Scientist: How does an antibody grip a site where a hydrophobic helix face lies between glutamates on one side and a loop of glycines and arginine on the other? The target is tropinone reductase I from Pentapetalae, possibly just one domain.

Target sequence: MTALVTGGTRGIGHAVVEELAELGATVYTCSRNEEALNKCLQEWSVKGFKVNGCVCDVSSRPQRVKLIQNVSSAFHGKLNILVSSITPM

Starting antibody Fv: VH: EVQLVESGGGLIQPGGSLRLSCSASEFIPSSSLITWVRQAPGKGLEWVSIIYGGGNTVYADSVKGRFSISRDDSRNTLYLQMNSLRAEDTAVYYCARLLLTPTPSGGIDYTLIWGQGTMVTVSS VL: QSALTQPPSASGSPGQSVTISCTGTRSDVRDLDYLSWYQQHPGKAPKLIISEASNRQSGVPARFSGSKSGNRASLTVSGLQTEDEADYYCSSDPDLDKVGVFGTGTKVTVL

The two are predicted to dock like this:
Amino acid sequence: MTALVTGGTRGIGHAVVEELAELGATVYTCSRNEEALNKCLQEWSVKGFKVNGCVCDVSSRPQRVKLIQNVSSAFHGKLNILVSSITPM
Amino acid sequence: EVQLVESGGGLIQPGGSLRLSCSASEFIPSSSLITWVRQAPGKGLEWVSIIYGGGNTVYADSVKGRFSISRDDSRNTLYLQMNSLRAEDTAVYYCARLLLTPTPSGGIDYTLIWGQGTMVTVSS
Amino acid sequence: QSALTQPPSASGSPGQSVTISCTGTRSDVRDLDYLSWYQQHPGKAPKLIISEASNRQSGVPARFSGSKSGNRASLTVSGLQTEDEADYYCSSDPDLDKVGVFGTGTKVTVL
Repeated sequence: MTALVTGGTRGIGHAVVEELAELGATVYTCSRNEEALNKCLQEWSVKGFKVNGCVCDVSSRPQRVKLIQNVSSAFHGKLNILVSSITPM
Repeated sequence: EVQLVESGGGLIQPGGSLRLSCSASEFIPSSSLITWVRQAPGKGLEWVSIIYGGGNTVYADSVKGRFSISRDDSRNTLYLQMNSLRAEDTAVYYCARLLLTPTPSGGIDYTLIWGQGTMVTVSS
Repeated sequence: QSALTQPPSASGSPGQSVTISCTGTRSDVRDLDYLSWYQQHPGKAPKLIISEASNRQSGVPARFSGSKSGNRASLTVSGLQTEDEADYYCSSDPDLDKVGVFGTGTKVTVL
């Protein structure tokens, strides 16, 4: 099971990433804040969760396009679940 | 389907302590985010405390050092221990839990499930 | 002085639109990218209706929409119905070491 969760470094988004990863999902996430993202990715790696991510401002269309390209590459085109504010592309 | 019920509210004098409980009708996974929110009579909402799936806890500045959030998985119950209570702590206290649900389209929805609230009155 | 400021009230007739603003006034909450909206009917617990400024939650009618520009987020209720009469709160998503902040709240009245 593969999932994209935007805004996964804070609040509800962070909780969603952890819950999906604990259920065995491979998760990709993003944040505008590089420091917060790196801290979260390190924490999740220590927990054995399969979580990757990139810095992305989802209000920017060029950055959303790059995010989707990164996700497609990481999952080899096999995204099963989208949990995000990104409108359908 | 999942219901949350708060209890333990009541009238207490300043400086006193209360322990609020939040019971769930179904098992709450240890990975679930749990939060307490309060609302003083006639006033707005205030986030009080969060416990994350990994056990990390966070508190509003107004309650740090006085309140402690915890969970007891064996009793399927969440707690908010409130010490050194002040008149300003007078409020309805709600517990809430993150719930993930699958959708017919194959995605995941999420929401917060809330209890009904329990009233805490701190008055001489 | 609240970090997220909303008008205290707003009103409209059935079928009209009402827009509620939420303005970040402190430096630590001026970035509204991860702002949520909650609806609260009298005597009831709040309900999450919008996350991340514009992401409508499942089961929330399409007449509810959210947007943001700069330090201001907006909730618009189009096609106003009597059941939309409620208090509405914006809220910032919490940092991992902080709780979130609720806005000052707006009472919406359906005339």

Colleague: It has to cover nonpolar surface while finding partners for charges and exposed backbone. All structures and outcomes here are predictions, not measurements. Numbering is sequential along each chain; antibody residues are marked heavy or light, and the rest are the target's. Each variant is built on and compared with the incumbent, the best design so far.

Scientist: What does heavy Y110M, in CDR-H3, do?

Colleague: It is expected to reduce affinity. The tyrosine rests against target I12, V16 and V83, whereas the methionine variant cannot be placed reliably. That hydrophobic patch may suit the ring better than a flexible chain.

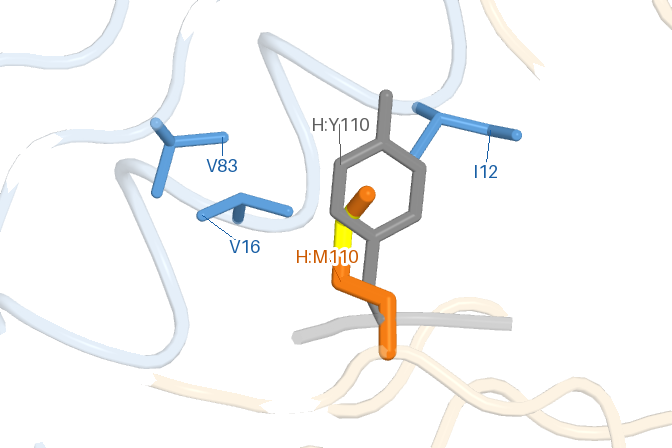
Heavy Y110M, with the old side chain gray, the new one orange, and target I12, V16 and V83 blue. Each close-up shows one of several predicted models, with close polar atoms joined by dashes; the description keeps to bonds found in a majority of the models.

Scientist: And heavy Y52R, in CDR-H2?

Colleague: The predicted effect is strongly positive, making this the incumbent. Tyrosine only grazes target G11 and H14, and arginine grazes these and A15, which explains little. The gain may come from CDR-H1, where heavy P29 now meets target E19, and heavy S30 and S32 hydrogen-bond to target E22 and E19, respectively. A like-charge approach between light D33 and target D57 also disappears.

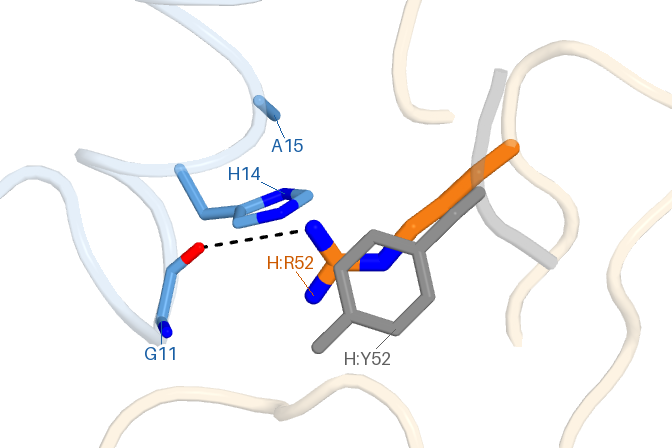
Heavy Y52R beside target G11, H14 and A15.

Scientist: What about heavy L100F in CDR-H3 with light S36R in CDR-L1?

Colleague: Together they are expected to reduce affinity sharply. Phenylalanine keeps leucine's contacts with target V16, E19 and L20. Arginine presses against target I12, which serine only brushes, and light D95 loses its hydrogen bond to the target G11 backbone. A bulky charge beside isoleucine may be costly, but neither change is isolated.

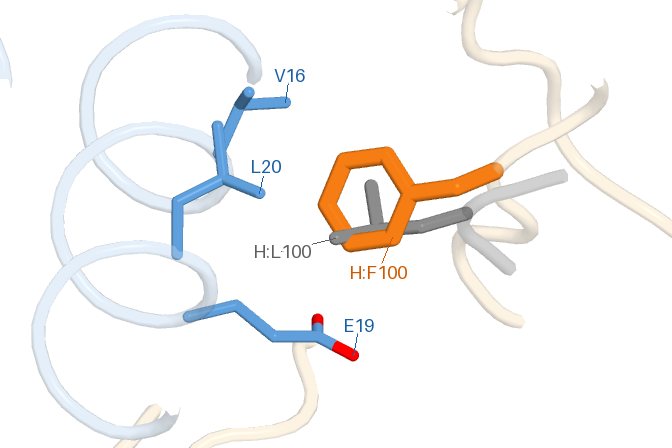
Heavy L100F beside target V16, E19 and L20.

Scientist: Suppose we pair heavy L33F in CDR-H1 with light D95W in CDR-L3?

Colleague: The predicted effect is strongly negative. In the incumbent, the leucine covers target A15, while the aspartate forms a salt bridge with target R10 and bonds to the G11 backbone. The variant has no dependable modelled structure, so crowding and lost charge pairing are only possibilities.

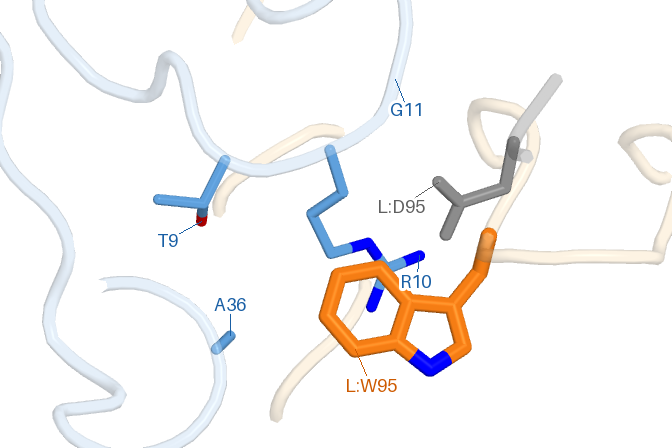
Light D95W laid onto the earlier design's pose, with target T9, R10, G11 and A36.

Scientist: How does heavy L33D fare alone?

Colleague: It is expected to reduce affinity greatly. Aspartate still touches target A15, but neighboring contacts shift, and heavy S31 loses its hydrogen bond to target E22. Presumably a carboxylate is poorly accommodated against a methyl group on an acidic helix.

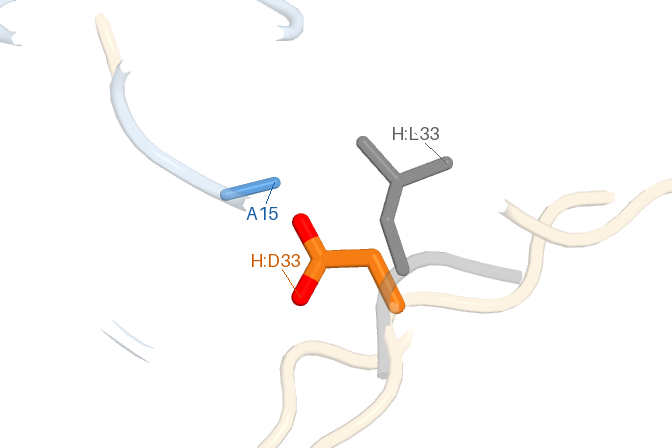
Heavy L33D beside target A15.

Scientist: What of heavy G107S in CDR-H3 plus light D93T in CDR-L3?

Colleague: Their predicted effect is negative. Serine, like glycine, skims target I81, and also reaches L82. Threonine stays against target G11 but gives up aspartate's packing and backbone hydrogen bond at I12, while light D95 loses its bond to target G11. New contacts with target R10 apparently fail to compensate, though either change could be responsible.

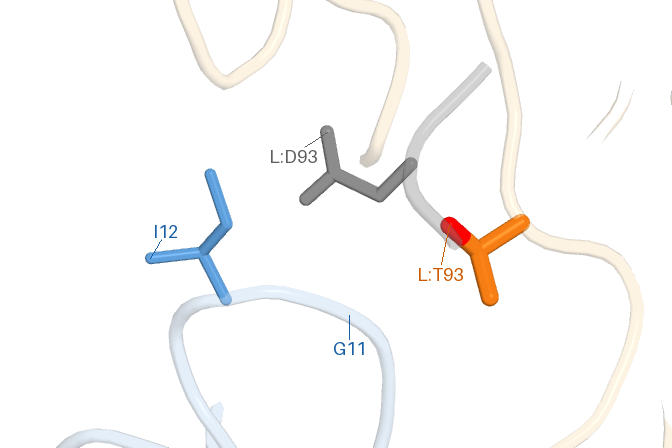
Light D93T beside target G11 and I12.

Scientist: And heavy S30N, in CDR-H1?

Colleague: The predicted effect is neutral, so the incumbent stays. Serine's hydrogen bond to target E22 becomes a glancing contact, while light N55 gains contact with target S84. That hydrogen bond seems dispensable.

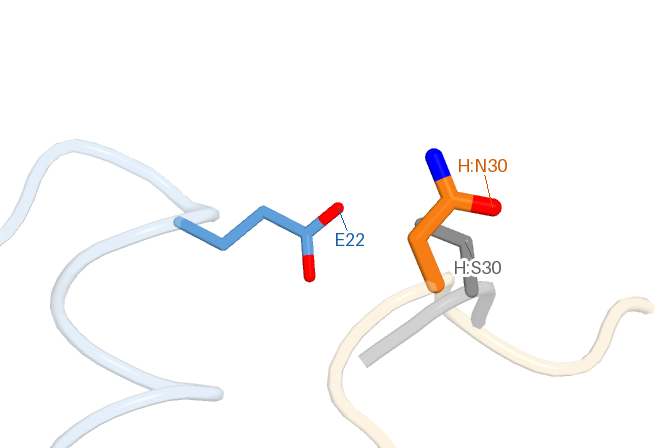
Heavy S30N beside target E22.

Scientist: What happens with heavy L98Q in CDR-H3 and light Y34R in CDR-L1?

Colleague: This variant is expected to reduce affinity substantially. The leucine lies against target A15 and V16, and the tyrosine against G7 and R10; their replacements cannot be positioned with confidence. Polarity on the hydrophobic face, or repulsion from target R10, could contribute.

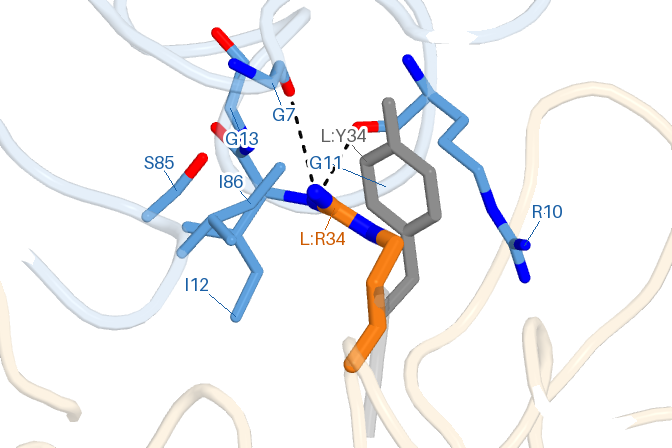
Light Y34R with target G7, R10 and nearby residues.

Scientist: How about heavy G53R in CDR-H2 with light E52Y in CDR-L2?

Colleague: The pair is expected to enhance affinity, and both carry forward. Arginine reaches target E22, where glycine has no steady contact. Tyrosine settles against target T6, G7 and V58, whereas glutamate only skims the surface. Heavy S32 gains bonds to target A15 and E19 as heavy S30 and S31 lose theirs to target E22. Fuller surface coverage plausibly helps, but this variant cannot divide the credit.

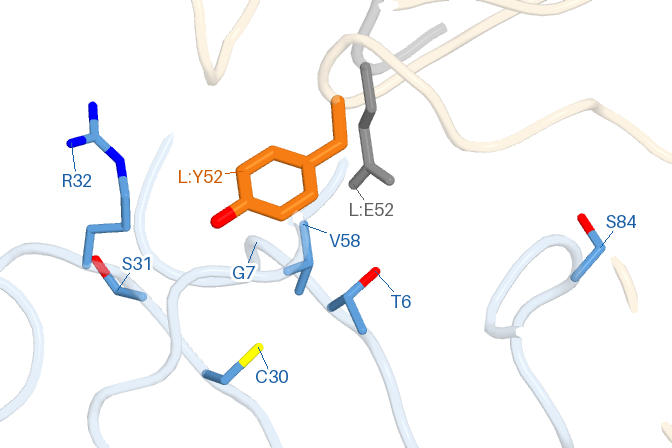
Light E52Y with target T6, G7, V58 and their neighbors.

Scientist: And light Y34F with light Q57L, in CDR-L1 and CDR-L2?

Colleague: The predicted effect is positive, and this becomes the incumbent. Phenylalanine keeps the packing on target G7 and R10 while dropping tyrosine's hydrogen bond to T9. Neither residue at light 57 makes steady target contact. The hydroxyl appears unnecessary, but the contacts do not explain the gain.

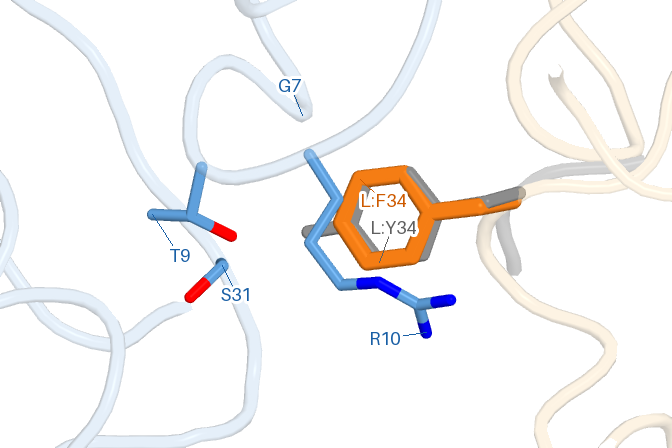
Light Y34F beside target G7, T9, R10 and S31.

Scientist: What do light D95Y and light L96S do in CDR-L3?

Colleague: They are expected to reduce affinity. Tyrosine forfeits the salt bridge to target R10 and the bond to the G11 backbone, and serine loses leucine's faint touch on H14. Heavy R52 also loses a salt bridge that it makes with target E18 in the incumbent. The missing charge pairs are a likely cause, without proof.

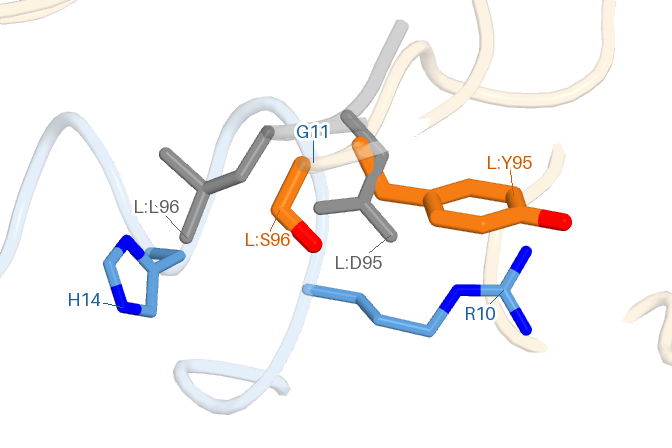
Light D95Y and light L96S beside target R10, G11 and H14.

Scientist: What about heavy L98T by itself?

Colleague: A large negative effect is predicted. Threonine trades leucine's packing on target A15 and V16 for a hydrogen bond to E19, and heavy R53 gains a salt bridge to target E22. Nonpolar coverage here seems worth more than those polar additions.

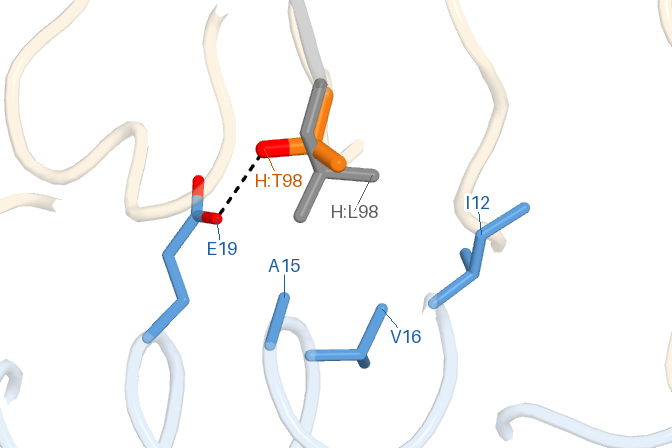
Heavy L98T beside target I12, A15, V16 and E19.

Scientist: And heavy Y110W with light P94L, in CDR-H3 and CDR-L3?

Colleague: That combination is expected to reduce affinity markedly. Tryptophan keeps target I12 and V16 but loses V83. Leucine engages target G11 and I12 more closely than proline does, yet light Y52 slips off target T6 and G7. Either larger residue might displace the surrounding loops.

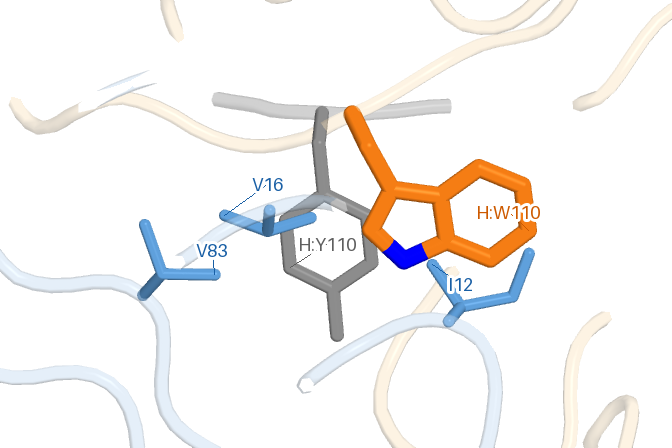
Heavy Y110W beside target I12, V16 and V83.

Scientist: What does the reversion light Y52E show?

Colleague: Its predicted effect is negative. Glutamate hydrogen-bonds to target T6 and S84 but lacks the ring's packing on G7 and V58. This isolates a benefit of tyrosine in the incumbent, probably from covering that surface, while leaving heavy R53's contribution unknown.

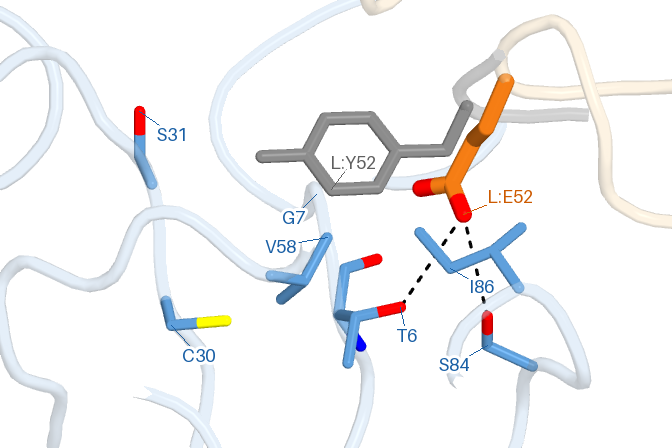
Light Y52E with target T6, G7, V58, S84 and their neighbors.

Scientist: How do light D33Q in CDR-L1 and light D93L in CDR-L3 fare?

Colleague: They are expected to reduce affinity greatly. Glutamine loses the salt bridge to target R32. Leucine still contacts target G11 and I12, but its side chain cannot hydrogen-bond to the I12 backbone. Heavy R52 also loses its hold on target H14, A15 and E18. Either aspartate, or both, may be anchoring the antibody.

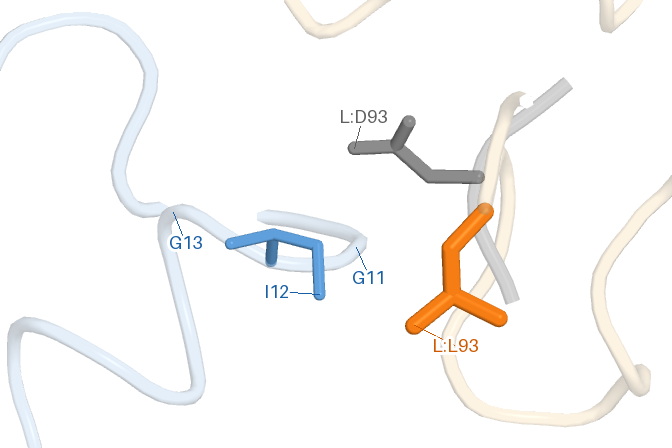
Light D93L beside target G11, I12 and G13.

Scientist: Which design is best overall?

Colleague: The one carrying heavy Y52R and G53R with light Y34F, E52Y and Q57L. Its interface is confidently modelled, and its predicted improvement over the start is large.

Final sequences: VH: EVQLVESGGGLIQPGGSLRLSCSASEFIPSSSLITWVRQAPGKGLEWVSIIRRGGNTVYADSVKGRFSISRDDSRNTLYLQMNSLRAEDTAVYYCARLLLTPTPSGGIDYTLIWGQGTMVTVSS VL: QSALTQPPSASGSPGQSVTISCTGTRSDVRDLDFLSWYQQHPGKAPKLIISYASNRLSGVPARFSGSKSGNRASLTVSGLQTEDEADYYCSSDPDLDKVGVFGTGTKVTVL

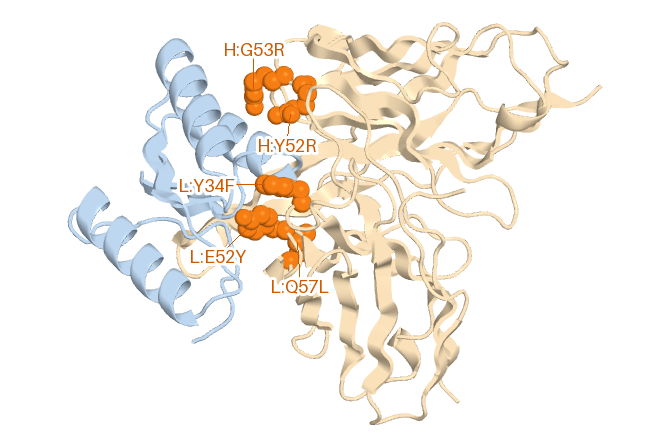
The final complex, with the target pale blue, the binder pale orange, and side chains that differ from the start as orange spheres.

Scientist: So what does this target want from a binder?

Colleague: The predictions favor a nonpolar center, with leucines at heavy 33 and 98 over target A15 and V16, and tyrosine at heavy 110 spanning target I12 and V83. Beside the acidic helix, they favor arginine at heavy 52 and accept it at heavy 53. Near target G7 they favor rings: tyrosine at light 52 and, less certainly, phenylalanine at light 34.

Paired changes suggest keeping aspartates at light 33, 93 and 95, facing target R32, the I12 backbone and R10, respectively. The predictions argue against polar residues in the center, extra bulk in CDR-L3, and giving up hydrophobic packing merely to add a hydrogen bond.